The target was a Sel1 repeat family protein from Beggiatoa, or possibly one domain of it. The site was a mostly helical surface, where a tyrosine and a run of aliphatic side chains lay alongside polar and charged residues. The binder was a 123-residue nanobody.

Target sequence: MMNLEKTDFSKTYWQAEQGNAEAQYQLGLMYSEGEATQQNFDRALFWLSKAARQGHPKAHYSLVLLRQIQRTQKRALQ

Starting nanobody: QVQLQESGGGLVQAGGSLRLSCTASGRLSSDYLLGWFRQAPGKDREFVAAITWGGGSSDNAGSVKGRFTISRDNAKNTVYLQMNSLKPEDTAVYYCAASDIGSSLSLRGKTYWGQGTQVTVSS

A model of the two together, with the target as the first chain:
């Protein structure tokens, strides 16, 4: 199970690097949630932005959601 | 549980204006994100605009920037999309969406959708 998740991350990463918009979107989600990789909002924003520039139907909304999640987490820490 | 009802769609001439409304029938905390999407025949549903329910930020897709404005009226549990300088390519079914960011803190959280309202822009 964990080995399959690591394999799926590597495949998604290489597909995203090749310009696959769905892979870029999924990679962005993985970084935002810490799925099979360490959570990293900067990398999530980077990959979601690339997907959005290609017209991925969900990527721009996910960028807006992620910024709001960051604001909510920052507020909760105060 | 949130239910969304869109209204205000219709037929309008190119260059005209239209205002869509979306009324929620559930409680919305300040951390909800409310948005509009649209789907033209044969195309995927696409993001149009979003606004935080608590206020403080909004965002528009590049294709409608400067022409469409999202706003909200918390007392009426309603979000609006003011559409100006309409073009035939704006023809689509427009959907309202609501995402509870505060409780999920996740991009994979629940999103509620309305049933849609048709906007047709004639040349």
């Amino acid at each position: 199970m964990m080995n399959l998740e690591k394999t799926d991350f590597s495949k998604t990463y290489w597909q995203a690097e090749q310009g696959n918009a769905e892979a870029q979107y999924q990679l962005g989600l993985m970084y935002s949630e810490g799925e099979a990789t360490q959570q990293n909002f900067d990398r999530a924003l980077f990959w979601l932005s690339k997907a959005a520039r290609q017209g991925h139907p969900k990527a721009h909304y996910s960028l807006v959601l992620l910024r709001q999640i960051q604001r909510t987490q920052k507020r909760a820490l105060q | 549980q949130v239910q969304l009802q869109e209204s205000g769609g219709g037929l309008v001439q190119a260059g005209g204006s239209l205002r869509l409304s979306c009324t929620a029938s559930g409680r919305l905390s300040s951390d909800y994100l409310l948005g509009w999407f649209r789907q033209a025949p044969g195309k995927d549903r696409e993001f149009v605009a979003a606004i935080t329910w608590g206020g403080g930020s909004s965002d528009n897709a590049g294709s409608v920037k400067g022409r469409f404005t999202i706003s909200r009226d918390n007392a009426k549990n309603t979000v609006y999309l003011q559409m100006n300088s309409l073009k035939p390519e704006d023809t689509a079914v427009y959907y309202c969406a609501a995402s509870d960011i505060g409780s999920s803190l996740s991009l994979r959280g629940k999103t509620y959708w309305g049933q849609g309202t048709q906007v047709t822009v004639s040349s």

All structures and binding changes here were computed, not measured. Residues are numbered sequentially along each chain, not by an antibody scheme. Each mutant was compared with the reference, meaning the best design so far, and its swaps were carried forward only if it did better.

The predicted grip of the p.Ile101Thr + p.Arg108Asn mutant on the target loosened. In the binder's CDR3 loop, Ile101 had rested against target Leu65, Gln68 and Ile69, while Arg108 had touched target Leu29 and formed a salt bridge with Glu35. The mutant could not be placed reliably, and either lost hydrophobic surface or lost charge could have been responsible.

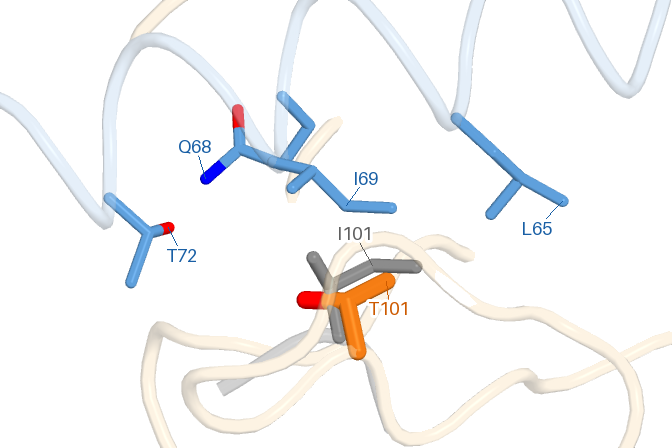
The p.Ile101Thr swap overlaid on the reference pose, with the old side chain gray, the new one orange, and target Leu65, Gln68, Ile69 and Thr72 blue. These views use one predicted model apiece and draw its polar contacts as dashes; the discussion ignores those that don't recur across predictions.

With p.Leu105Asn, the binder was predicted to hold the target less tightly. This CDR3 leucine had lain against target Ile69, Thr72 and Gln73. No dependable pose emerged for asparagine, whose polar amide was probably a poorer partner for the isoleucine.

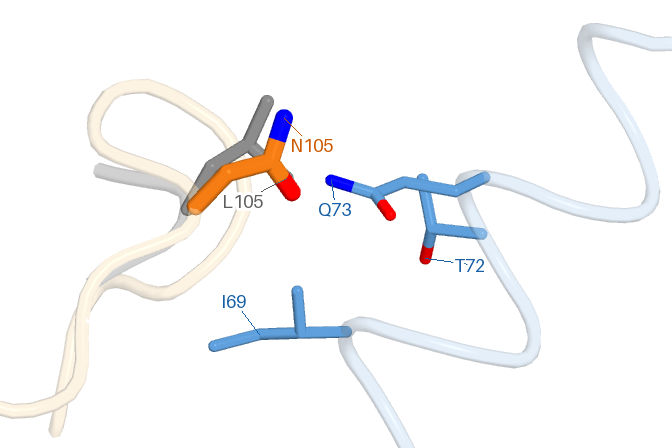
The p.Leu105Asn swap beside target Ile69, Thr72 and Gln73.

Engineered into the reference, p.Ala50Gly loosened modelled binding. The alanine's methyl group, in CDR2, had touched target Tyr61. The mutant's placement was uncertain, but glycine has no side chain to offer the ring and may also have made the backbone more flexible.

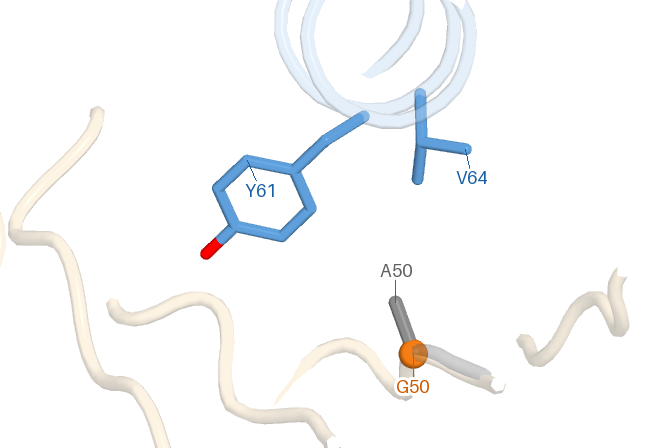
The p.Ala50Gly swap overlaid on the reference pose, with target Tyr61 and Val64.

Under p.Leu107Gly, interaction with the target was predicted to be strongly disfavoured. Leu107 in CDR3 had nestled among target Leu29, Ser32, Ser62, Leu65, Leu66 and Ile69, its backbone hydrogen-bonded to target Glu33. Removing the side chain presumably emptied a largely hydrophobic pocket, and no convincing complex was found.

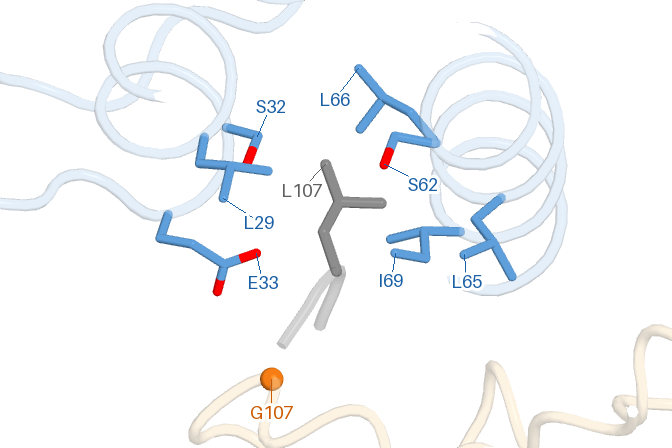
The p.Leu107Gly swap overlaid on the reference pose, with target Leu29, Ser32, Glu33, Ser62, Leu65, Leu66 and Ile69.

The computed grip of the p.Arg108Leu mutant slackened. Leucine could in principle cover target Leu29 as the arginine had, but it could not pair with target Glu35. That suggested the charge mattered, though the mutant's own contacts were unresolved.

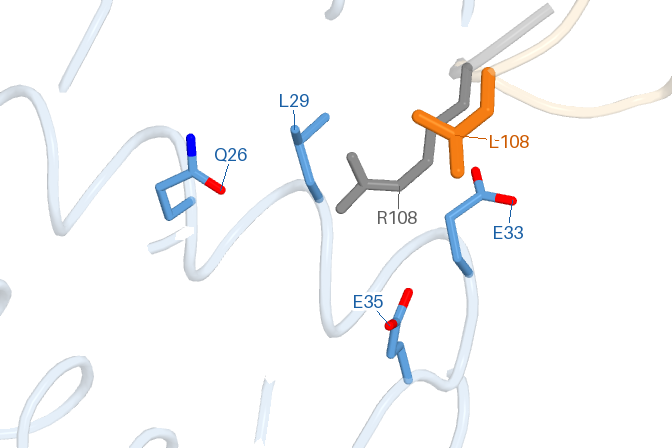
The p.Arg108Leu swap beside target Gln26, Leu29, Glu33 and Glu35.

With p.Gly102Thr + p.Leu107Trp, the nanobody was expected to bind less tightly. Gly102 in CDR3 had only grazed target Thr72, whereas binder Leu107 had filled the pocket. Tryptophan may have been too bulky, or threonine may have strained the loop, and there was no trustworthy pose to help decide.

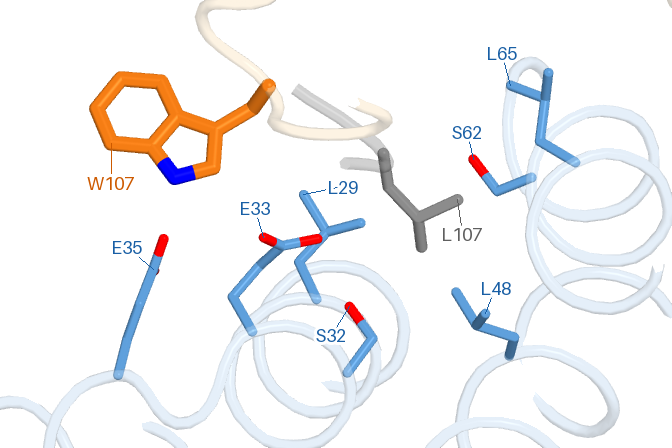
The p.Leu107Trp swap overlaid on the reference pose, with target Leu29, Ser32, Glu33, Glu35, Leu48, Ser62 and Leu65.

Introduced into the reference, p.Ser99Ala weakened predicted binding. This CDR3 serine had made a hydrogen bond to target Tyr61. Alanine is serine without the hydroxyl, so losing that bond was the likely cause, although the mutant's binding mode remained unclear.

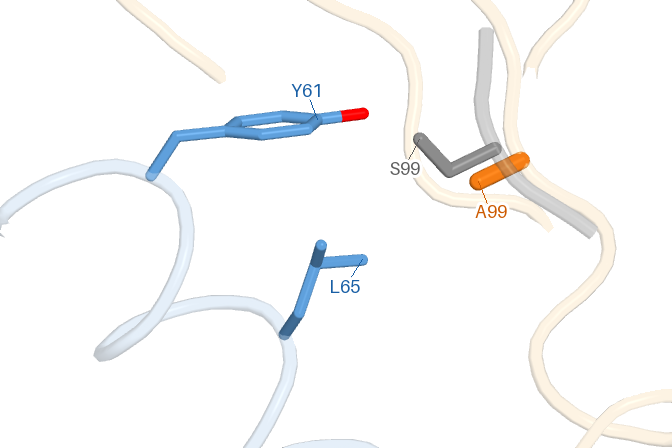
The p.Ser99Ala swap beside target Tyr61 and Leu65.

Under p.Ser57Thr + p.Leu107Val, the modelled interaction was essentially unaffected. Ser57 in CDR2 had brushed target Arg71, and threonine found no lasting partner. Binder Val107 kept the backbone hydrogen bond to target Glu33 and still touched Leu65 and Leu66, but reached less of the pocket, while binder Arg108 stopped packing against target Glu35. A smaller aliphatic residue therefore seemed tolerable, at least in this pairing. The starting design remained the reference.

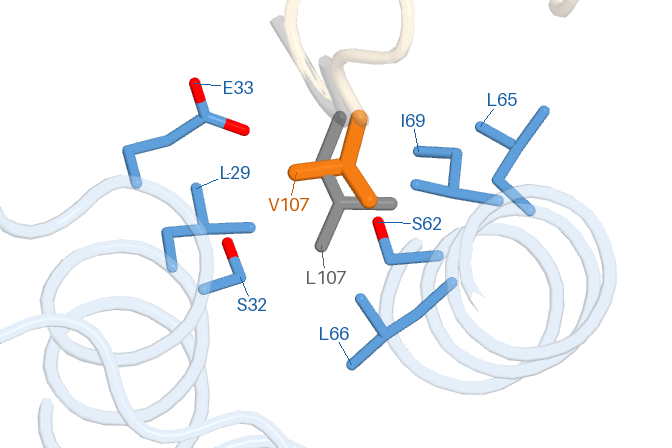
The p.Leu107Val swap among target Leu29, Ser32, Glu33, Ser62, Leu65, Leu66 and Ile69.

The grip of the p.Arg108Ile mutant was predicted to loosen. Like leucine before it, isoleucine gave no settled pose and had no charge to offer target Glu35. This strengthened the inference that hydrophobic bulk near target Leu29 could not replace the salt bridge.

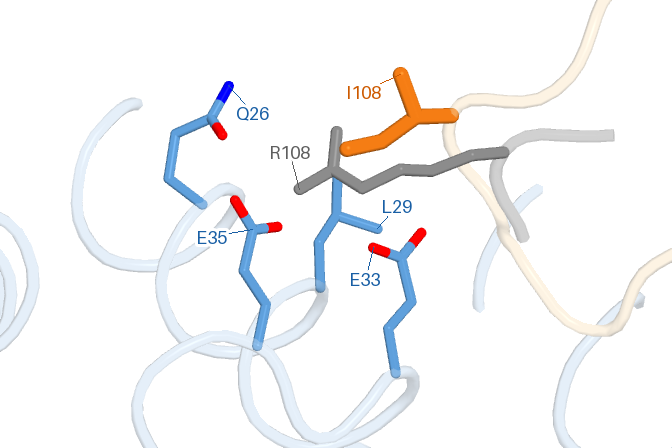
The p.Arg108Ile swap beside target Gln26, Leu29, Glu33 and Glu35.

With p.Asp31Glu + p.Ser99Asp, the binder was predicted to hold the target more tightly. In CDR1, the longer Glu31 kept the salt bridge to target Arg75 and added a hydrogen bond to Thr72. In CDR3, Asp99 preserved the hydrogen bond to target Tyr61 and also pressed against that residue and Leu65. Binder Leu105 lost touch with target Gln73. Each swap kept an old interaction while adding something new, so either could have supplied the gain. Both entered the reference.

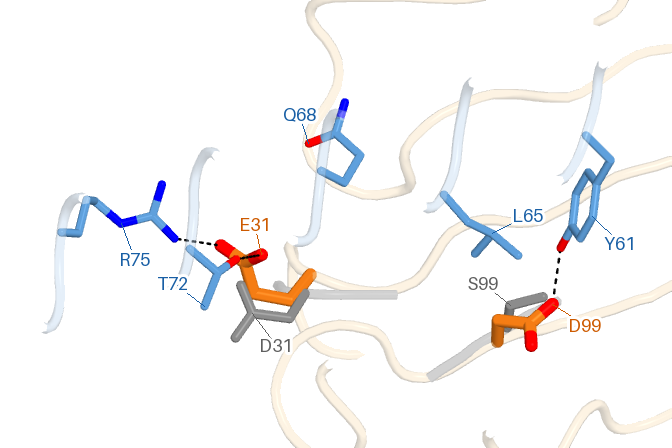
The p.Asp31Glu + p.Ser99Asp swaps with target Tyr61, Leu65, Gln68, Thr72 and Arg75.

Built into this new reference, p.Leu33Phe + p.Leu107Ile sharply loosened computed binding. Leu33 in CDR1 had sat against target Tyr61, Val64 and Leu65, where a phenyl ring may have been too large. Isoleucine, which branches closer to the backbone than leucine, may also have fitted the pocket badly. The mutant had no reliable pose, and the two effects could not be separated.

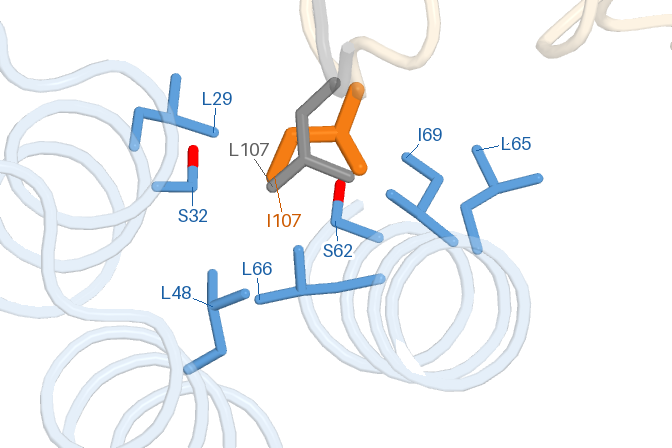
The p.Leu107Ile swap among target Leu29, Ser32, Leu48, Ser62, Leu65, Leu66 and Ile69.

Under p.Asp59Leu, the predicted interaction was disfavoured. Asp59 in CDR2 had hydrogen-bonded to target His60 and leaned on Val64. Leucine kept only the valine contact, which suggested that the polar bond was worth more here than a greasier side chain.

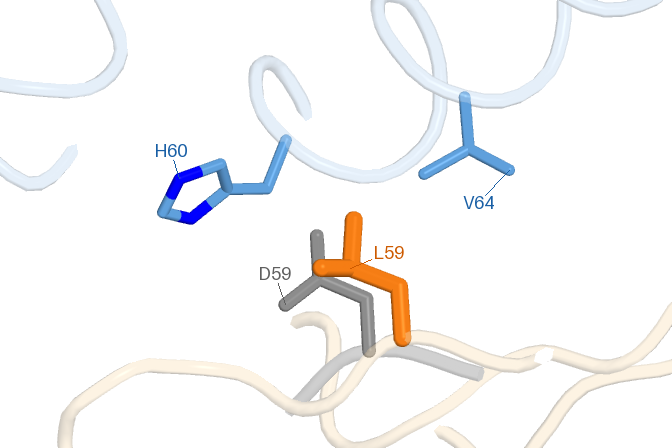
The p.Asp59Leu swap beside target His60 and Val64.

The modelled grip of the p.Ser58Thr + p.Ala97Val mutant tightened. Position 58 in CDR2 made no consistent contact before or after. At the base of CDR3, however, valine reached target Tyr61 where alanine had not, and the binder's framework Phe37 gained contact with target Lys58. Fuller packing around the tyrosine was a plausible explanation, but neither swap was tested alone. Both were carried forward.

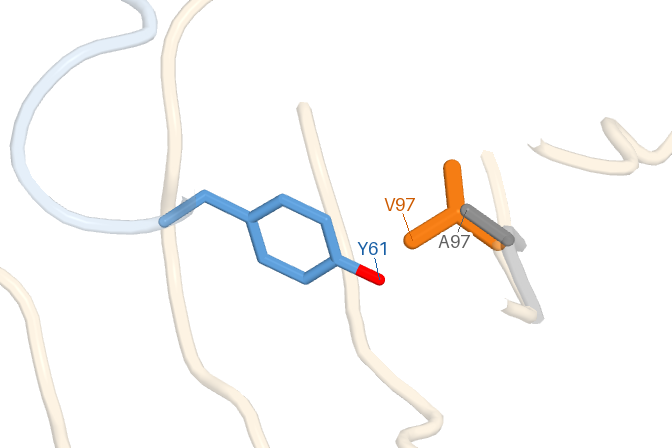
The p.Ala97Val swap beside target Tyr61.

With p.Leu33Val, the nanobody was expected to bind more tightly. The smaller CDR1 side chain stayed on target Tyr61 and Leu65 and traded Val64 for Gln68. Binder Glu31 gained a hydrogen bond to target Gln68 and packing against Thr72, while binder Ala50 picked up target Val64. In exchange, binder Phe37, Thr52 and Leu105 lost contact with target Lys58, Gln68 and Ile69, respectively. Trimming the side chain may have let the surfaces settle together more comfortably. This mutant became the reference.

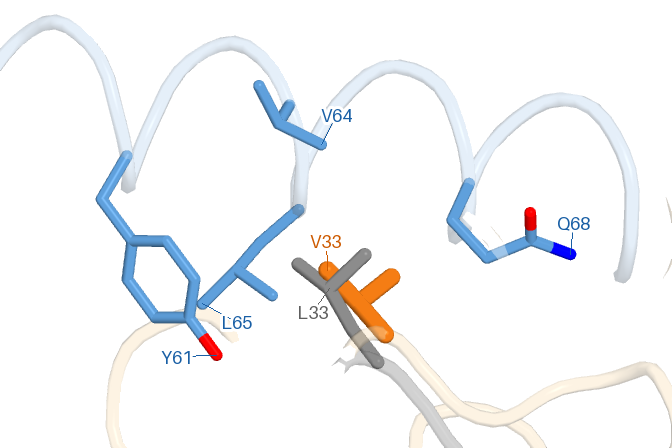
The p.Leu33Val swap beside target Tyr61, Val64, Leu65 and Gln68.

Engineered into that reference, p.Glu31Asp + p.Leu107Glu greatly weakened predicted binding. Binder Glu31 had engaged target Gln68, Thr72 and Arg75, and aspartate had less reach. Glutamate at binder position 107 would have brought a charge into the mostly hydrophobic pocket, which is usually costly. That seemed the likelier problem, but the swaps came together and yielded no credible pose.

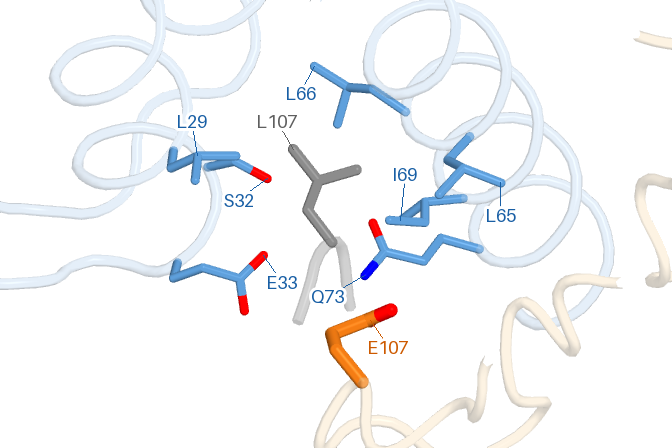
The p.Leu107Glu swap overlaid on the reference pose, with target Leu29, Ser32, Glu33, Leu65, Leu66, Ile69 and Gln73.

Under p.Ser106Ala + p.Leu107Tyr, the computed interaction was heavily disfavoured. Both CDR3 residues had hydrogen-bonded to target Glu33, and Leu107 had occupied the pocket, but neither replacement held any stable contact. The binder shifted, its Ala50 leaving target Val64 and its Arg108 no longer lying against target Leu29 and Glu35. A missing hydroxyl, an oversized ring or both may have dislodged the loop, and neither swap was kept.

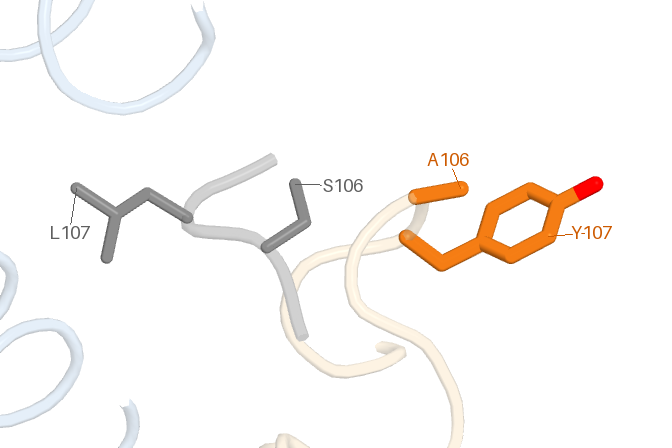
The p.Ser106Ala + p.Leu107Tyr swaps, with the old binder overlaid on the new pose.

The best design overall carried p.Asp31Glu + p.Leu33Val + p.Ser58Thr + p.Ala97Val + p.Ser99Asp. It was predicted to bind far better than the starting nanobody, and its interface was modelled with confidence.

Final nanobody: QVQLQESGGGLVQAGGSLRLSCTASGRLSSEYVLGWFRQAPGKDREFVAAITWGGGSTDNAGSVKGRFTISRDNAKNTVYLQMNSLKPEDTAVYYCVADDIGSSLSLRGKTYWGQGTQVTVSS

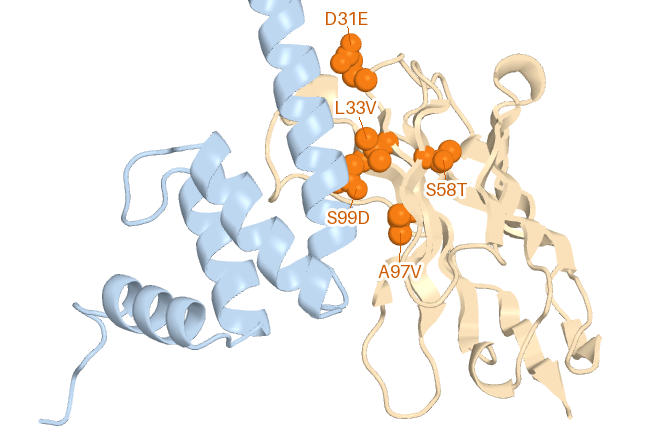
The whole final complex, with the target pale blue, the binder pale orange and the side chains that differ from the start as orange spheres.

Taken together, the predictions favoured a binder that surrounded target Tyr61 closely. The nanobody did so with framework Phe37 and Phe47, compact hydrophobic side chains at 33, 50 and 97, and a hydrogen-bonding residue at 99. They also favoured a medium-sized aliphatic residue at binder position 107, in the pocket by target Leu65 and Leu66. Leucine served there, with valine tolerated in one pairing, while binder Ile101 and Leu105 extended the packing along the helix.

Around that core, the preferred design matched polar groups. Binder Glu31 paired with target Arg75, Gln68 and Thr72, binder Asp59 with target His60 and Arg67, binder Ser106 with target Glu33, and binder Arg108 with target Glu35. On the binder, the predictions argued against glycine at 50 or 107, asparagine at 105, alanine at 99, and aliphatic replacements for the charges at 59 and 108. Aromatic residues, glutamate or isoleucine at 107, and phenylalanine at 33, also looked risky, although each was seen only alongside another swap.